# Minibinder mutations against RsfS

The target was ribosomal silencing factor RsfS from Desulfovibrionales.

Target sequence: MEEKIEQIVTWLSDKKGTNIKALDVRGFSPLTETMIFVTARSAKHAQSLADEVMQKLAEKKWEFFGVEGMQAGQWVLVDCNDVIVHVFQDEMRSMYNVEGLYSKAEAMELPASVTAGEGK

Starting binder: SNLTRRELHRLMLRMVIKVAENTLKRIDREYEENKDTMSEAEKAELRRKRAKTEELKAEFTERYKRQVAQDAIEEAAENQ

In silico complex, binder last:
């Protein structure tokens, strides 16, 4: 699980996803154990980020149960079983405020290479 | 935690629909509370956000209906 989270956030960062967060949502959501949030620059970029995660999951033989929202690219959800990846365009991320639903959930530490731009 | 894989997936779709519904309510409340002081540009921006949110809701509502139908087919096949 820790390796899976680190890998997914690294894949998203390598494909230029920004503002990456991982929340431990056990006890707050029945859906999954970890939610990963990432910002895409556009609908096409959101699709590309989701495709990257799906491709890499397949290469690792890690679970993948589906993807939703791909066509519009506003909010793409990749269901990886114990992890759900939420890919948003920036405006949609703030407008829908899904992270606010889990404001009490513990944020997970991410690799230094993934941290938001101030530490580059 | 006792939900099947299919039930969890449908619940995920329902969460998106619920987020969209709540967002529409919030946009409508913002308009009603502030319309007398909003510029035309601000009103247009709320209308654009509302339209995008309606699109999200419609997309996931249609997707939910298809998933329910698909799950019923698969569940019937598994019971043979």
């Amino acid at each position: 699980m820790e390796e899976k989270i680190e890998q997914i956030v690294t894949w998203l960062s390598d494909k230029k996803g920004t503002n990456i967060k991982a929340l431990d949502v056990r006890g707050f959501s029945p859906l999954t154990e970890t939610m990963i949030f990432v910002t895409a620059r556009s609908a096409k970029h959101a699709q590309s980020l989701a495709d990257e995660v799906m491709q890499k999951l397949a290469e690792k033989k890690w679970e993948f149960f589906g993807v939703e929202g791909m066509q519009a690219g506003q909010w793409v959800l990749v269901d990886c079983n114990d992890v759900i990846v939420h890919v948003f365009q920036d405006e949609m991320r703030s407008m829908y405020n899904v992270e606010g639903l889990y404001s009490k959930a513990e944020a997970m530490e991410l690799p230094a290479s993934v941290t938001a731009g101030e530490g580059k | 935690s006792n939900l099947t894989r299919r039930e969890l997936h449908r619940l995920m779709l329902r969460m998106v629909i619920k987020v969209a519904e709540n967002t529409l309510k919030r946009i409508d409340r913002e308009y009603e509370e502030n319309k007398d002081t909003m510029s035309e540009a601000e009103k247009a921006e709320l209308r654009r956000k509302r339209a995008k949110t309606e699109e999200l809701k419609a997309e996931f509502t249609e997707r939910y209906k298809r998933q329910v139908a698909q799950d019923a087919i698969e569940e019937a096949a598994e019971n043979q």

All structures and binding effects here were computed predictions, not measurements.

## Thr53→Trp

Consider Thr53→Trp in the binder's second helix: predicted affinity fell far below that of the starting design. Threonine had rested against target Tyr96, whereas this candidate had no reliable pose. The large indole probably did not fit.

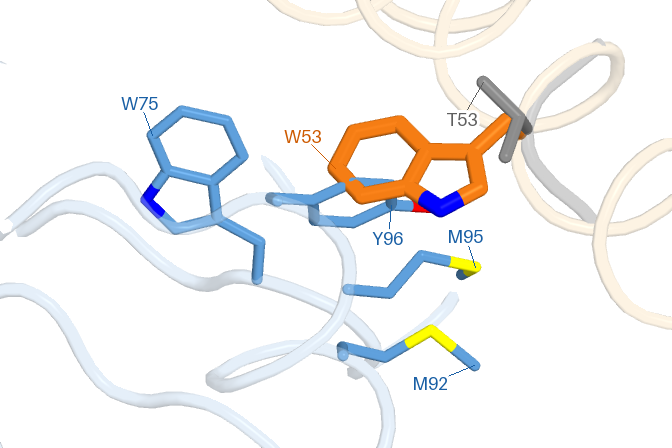
Thr53→Trp overlaid on the earlier pose near target Trp75, Met92, Met95 and Tyr96, with the old side chain gray, the new one orange and target residues blue. Dashes in these pictures mark polar contacts in a single prediction; the text goes by what most predictions agree on, which may be fewer bonds.

## Arg48→Phe

When Arg48→Phe was introduced into the second helix, predicted binding was essentially unchanged, and the mutation was not kept. A salt bridge to target Glu91 gave way to glancing contact with Glu91 and Met92, while binder Thr23 gained packing on target Met95. The bridge appeared dispensable.

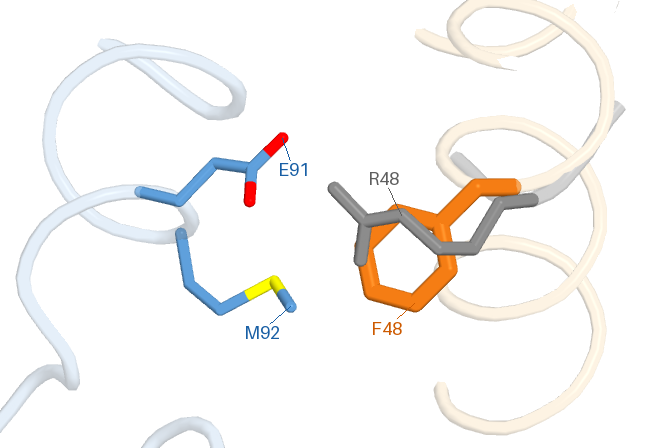
Arg48→Phe beside target Glu91 and Met92.

## Glu45→Thr and Glu55→Lys

With Glu45→Thr and Glu55→Lys installed in the second helix, the candidate was predicted to be a far inferior binder. Glu45 had sat near the like-charged target Glu91, and Glu55 had grazed target Gln74. Removing a repulsion might have helped, but no dependable pose emerged, and neither mutation could be singled out.

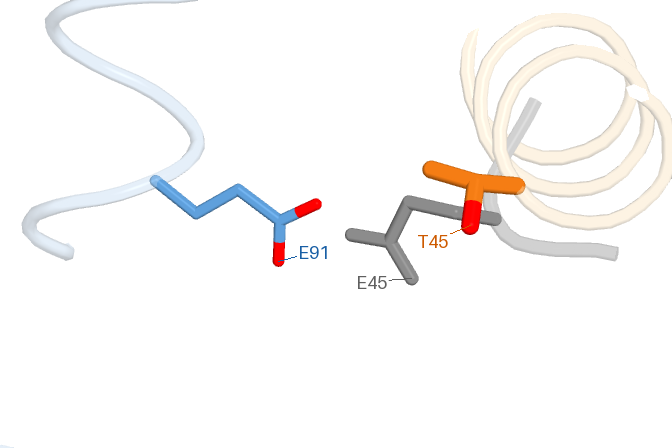
Glu45→Thr beside target Glu91.

## Arg5→Leu and Leu56→Glu

Pairing Arg5→Leu with Leu56→Glu lowered predicted affinity sharply. Arg5, in the first helix, had packed on target Phe65, formed a salt bridge with Asp79 and hydrogen-bonded to Asn81. Leu56, in the second, had lain against target Trp75 and Tyr96. The binding mode became uncertain, perhaps from losing polar bonds, placing a charge against aromatic rings, or both.

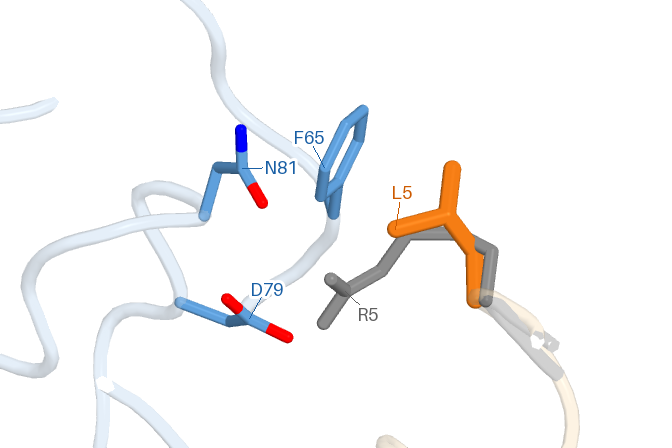
Arg5→Leu overlaid on the earlier pose near target Phe65, Asp79 and Asn81.

## Arg5→Ile and Met12→Asn

When Arg5→Ile and Met12→Asn entered the first helix, modelled binding weakened greatly. Ile5 retained only the contact with target Phe65. Met12 had covered the target's strand residues Leu77, Asp79 and Ile84, but asparagine merely hydrogen-bonded to Asp79. Binder Val16 and Phe60 also left target Leu77. Lost nonpolar packing and lost arginine bonds could both have contributed.

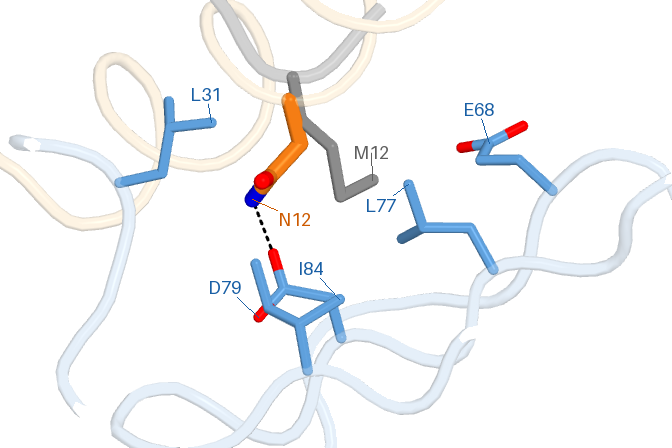
Met12→Asn among target Leu31, Glu68, Leu77, Asp79 and Ile84.

## Lys49→Arg

With Lys49→Arg in the second helix, the candidate was expected to bind far more weakly. Lysine had packed against target Met95, and the arginine version could not be placed reliably. Charge was conserved, so the broader guanidinium group may have been a poor fit.

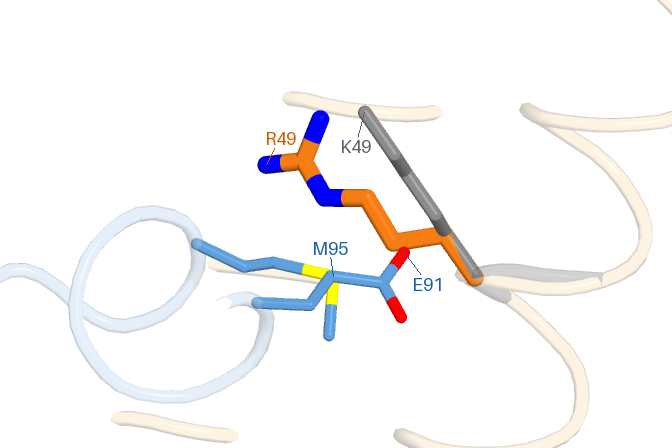
Lys49→Arg overlaid on the earlier pose near target Glu91 and Met95.

## Leu13→Ala

Consider Leu13→Ala in the first helix: predicted affinity dropped steeply. Leucine had leaned on target Glu68, while alanine made no lasting contact, and binder His9 switched its hydrogen bond from target Glu68 to Asp79. Leucine may have helped seat the helix against this strand.

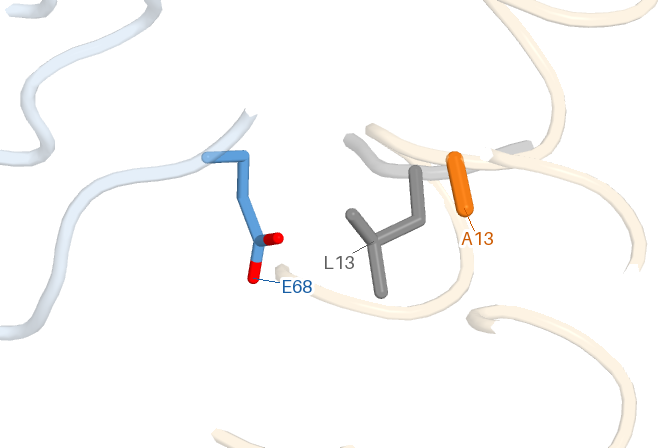
Leu13→Ala beside target Glu68.

## Met12→Ile

When Met12→Ile was introduced, predicted binding improved, and this candidate became the best design so far. Isoleucine kept target Leu77 and Ile84 and exchanged Asp79 for Leu31, suggesting that a compact, branched side chain suited this nonpolar patch. Binder Arg5 gained hydrogen bonds to the backbone of target Leu31 and Asn81, although binder Leu11 left target Pro30, and binder Val16 and Phe60 left target Leu77.

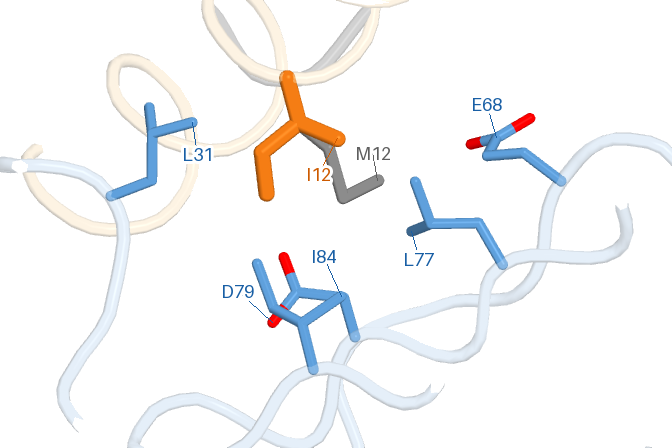
Met12→Ile among target Leu31, Glu68, Leu77, Asp79 and Ile84.

## Leu11→Phe

With Leu11→Phe added to the first helix, the candidate was a predicted weaker binder than the best design so far. The ring reached the target's loop residue Pro30 as well as Leu31, but binder Arg5 lost its new backbone bonds. The extra bulk may have shifted the helix unfavorably.

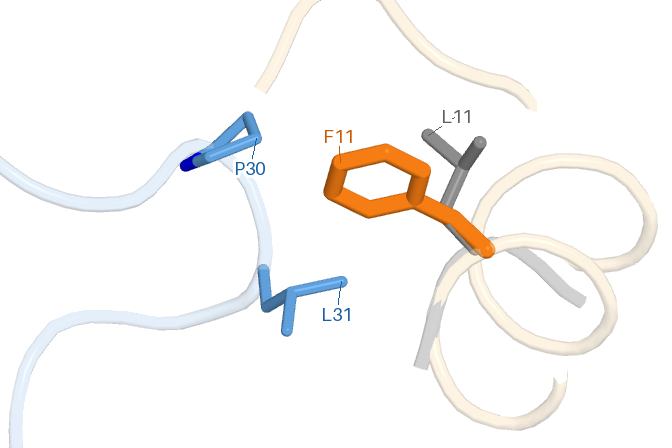
Leu11→Phe beside target Pro30 and Leu31.

## Arg63→Tyr

Arg63→Tyr, in the second helix, lowered computed affinity. Tyrosine packed on target Glu68 and Gly69 but could not replace arginine's salt bridge to Glu68, the likely cost. Binder Glu55 and Glu59 also lost contact with target Gln74 and Gly69, respectively.

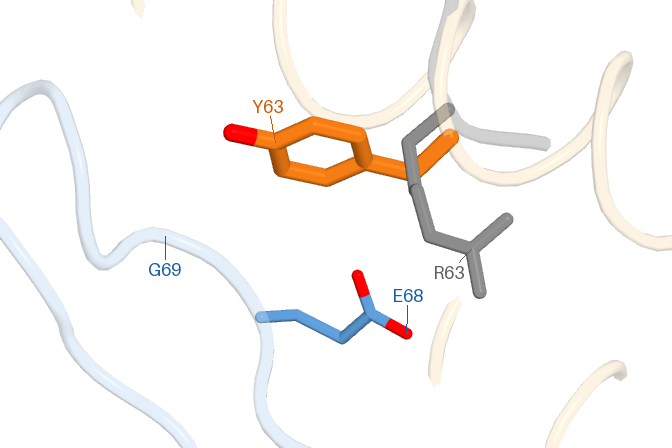
Arg63→Tyr beside target Glu68 and Gly69.

## Val16→Ile and Thr23→Val

When Val16→Ile and Thr23→Val were made in the first helix, predicted binding weakened greatly. Position 16 still touched target Trp75, and position 23 still touched target Met95 and Tyr96. Binder Arg5 lost its backbone bonds, but the contacts did not clearly explain so large a drop.

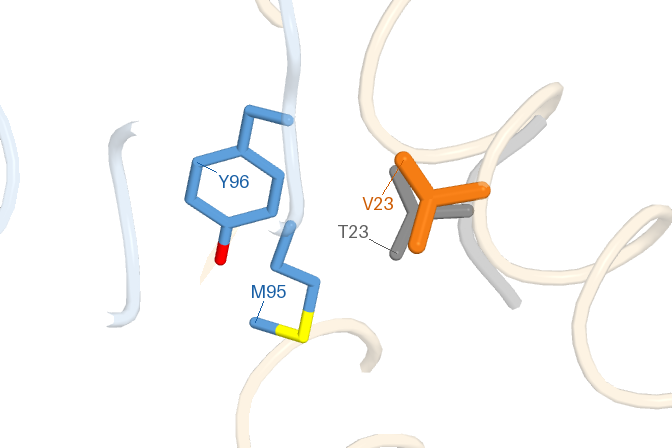
Thr23→Val beside target Met95 and Tyr96.

## Leu13→Arg and Val16→Leu

With Leu13→Arg and Val16→Leu installed, the candidate was modelled as a much poorer binder. Arg13 added a salt bridge to target Glu68, and Leu16 touched Glu68 as well as Trp75, while binder Arg5 lost its backbone bonds. Both pairs that enlarged Val16 fared badly, hinting at limited room, though neither isolated that change.

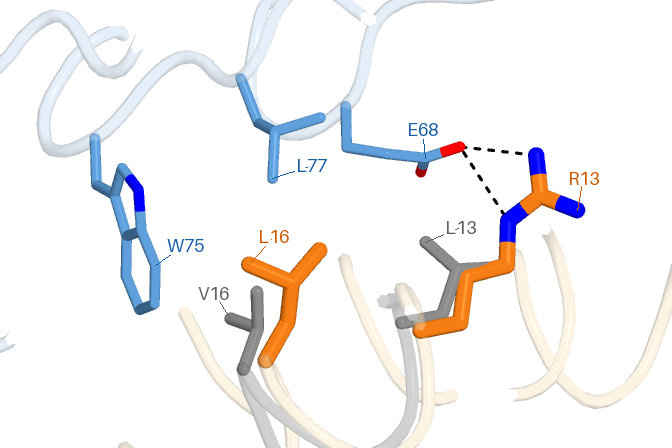
Leu13→Arg and Val16→Leu near target Glu68, Trp75 and Leu77.

## Lys25→Glu and Phe60→Tyr

Consider Lys25→Glu with Phe60→Tyr: predicted affinity rose, and both were carried forward in the new best design so far. Position 25, in the first helix, had no persistent target contact either way. In the second helix, Tyr60 kept phenylalanine's packing on target Glu68 and hydrogen-bonded to the backbone of Gly69. Binder Arg26 gained a bond to target Tyr96's backbone, while binder Ile12 and Val19 reached target Asp79 and Val98, respectively.

The tyrosine hydroxyl was a plausible contributor, but was never tested alone. Binder Arg5 lost its backbone bonds here too, so they appeared inessential.

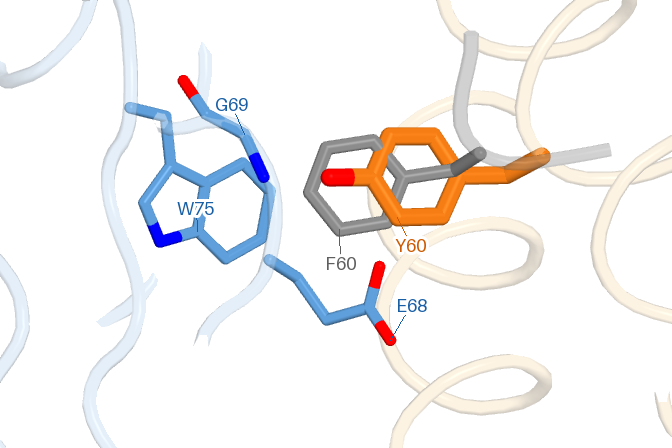
Phe60→Tyr near target Glu68, Gly69 and Trp75.

## Leu11→Ala

When Leu11→Ala was introduced into the best design so far, predicted binding hardly moved, and leucine was retained. Alanine only brushed target Leu31, where leucine had packed. Together with the phenylalanine result, this suggested that the position tolerated trimming better than enlargement.

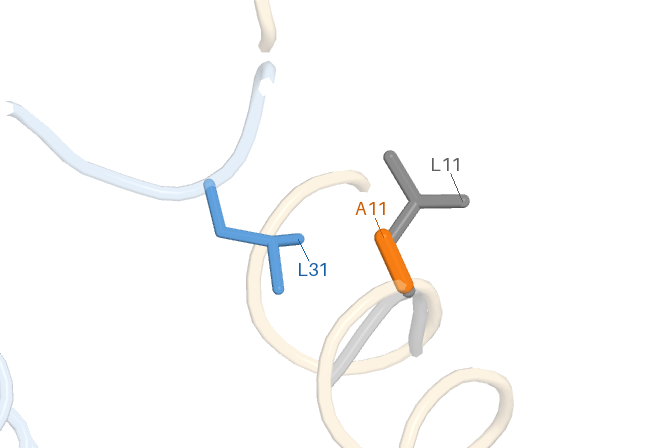
Leu11→Ala beside target Leu31.

## Leu56→Tyr

With Leu56→Tyr installed, the candidate was predicted to bind far less well. Both side chains packed on target Trp75 and Tyr96, so the contacts offered no explanation. As with glutamate earlier, the replacement may have matched this aromatic surface less well in shape and polarity.

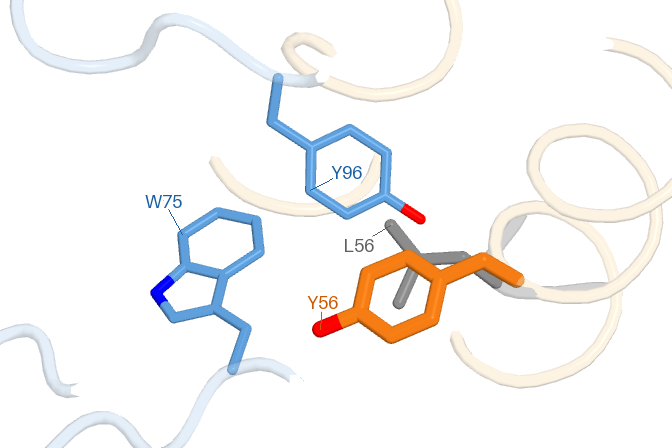
Leu56→Tyr beside target Trp75 and Tyr96.

## Arg5→Leu

Arg5→Leu, this time alone, cut predicted affinity sharply. Leucine preserved the packing on target Phe65, but binder Ile12 lost target Leu31. Arginine had no steady polar bond left to lose, so its charge near target Asp79, or its length, may have mattered. That would fit all three candidates that replaced it.

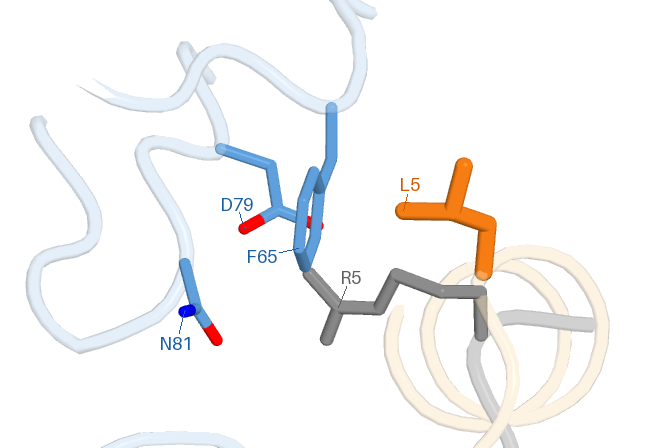
Arg5→Leu near target Phe65, Asp79 and Asn81.

## Arg26→Phe

When Arg26→Phe was placed in the first helix, modelled binding weakened greatly. Arginine had hydrogen-bonded to the backbone of target Met95 and Tyr96. Phenylalanine, which has no side-chain donor, made no stable contact, probably leaving that part of the helix unanchored.

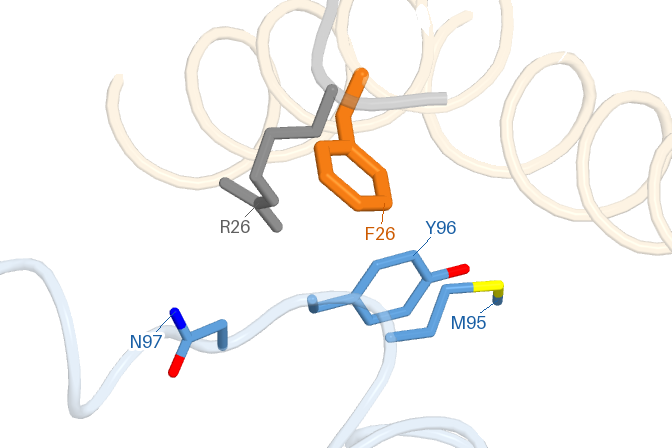
Arg26→Phe near target Met95, Tyr96 and Asn97.

## Arg48→His and Lys52→Gln

With Arg48→His and Lys52→Gln in the second helix, the candidate was a predicted inferior binder and was not kept. His48 only skimmed target Glu91, losing the salt bridge. Gln52 traded lysine's packing on target Met92 and Met95 for faint contacts. The earlier tolerance of Phe48 pointed toward position 52, without isolating it.

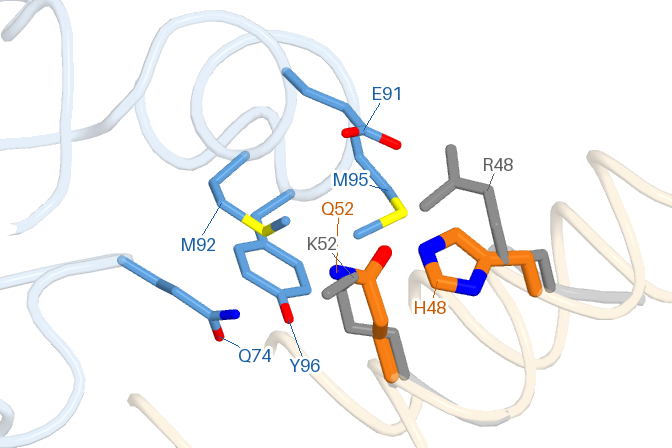
Arg48→His and Lys52→Gln near target Gln74, Glu91, Met92, Met95 and Tyr96.

## The final design

The best design overall carried Met12→Ile, Lys25→Glu and Phe60→Tyr. It was predicted to bind far better than the starting design, with a confidently modelled interface.

Final binder: SNLTRRELHRLILRMVIKVAENTLERIDREYEENKDTMSEAEKAELRRKRAKTEELKAEYTERYKRQVAQDAIEEAAENQ

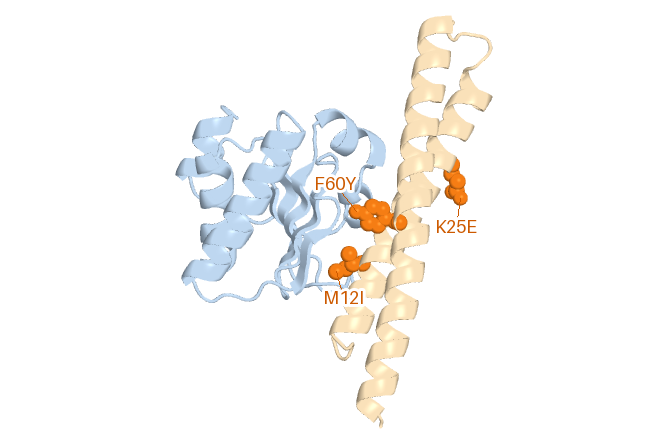
The final complex, with the target pale blue, the binder pale orange and the mutated side chains as orange spheres.

## What the target wants from a binder

The predictions favored a nonpolar center of modestly sized side chains. Binder Ile12 covered target Leu31, Leu77 and Ile84, and binder Leu13 lay on target Glu68. Binder Val16, Thr53 and Leu56 met the target's Trp75 and Tyr96 surface, as did the untested Met15 and Val19.

Around that center, they favored arginine at binder position 5 near target Phe65 and Asp79, at 26 for the backbone of target Met95 and Tyr96, and at 63 for the salt bridge to target Glu68. Binder Lys49 and probably Lys52 suited the target's methionines. Binder Tyr60, introduced together with Glu25, offered a hydrogen bond to target Gly69.

Binder positions 11 and 48 were more forgiving, accepting alanine and phenylalanine, respectively. The predictions argued against aromatic bulk at 11, 53 and 56, trimming Leu13, swapping Lys49 for arginine and replacing the arginines at 5, 26 and 63. Less certainly, they disfavored enlarging Val16 or putting polar groups at 12 and 56.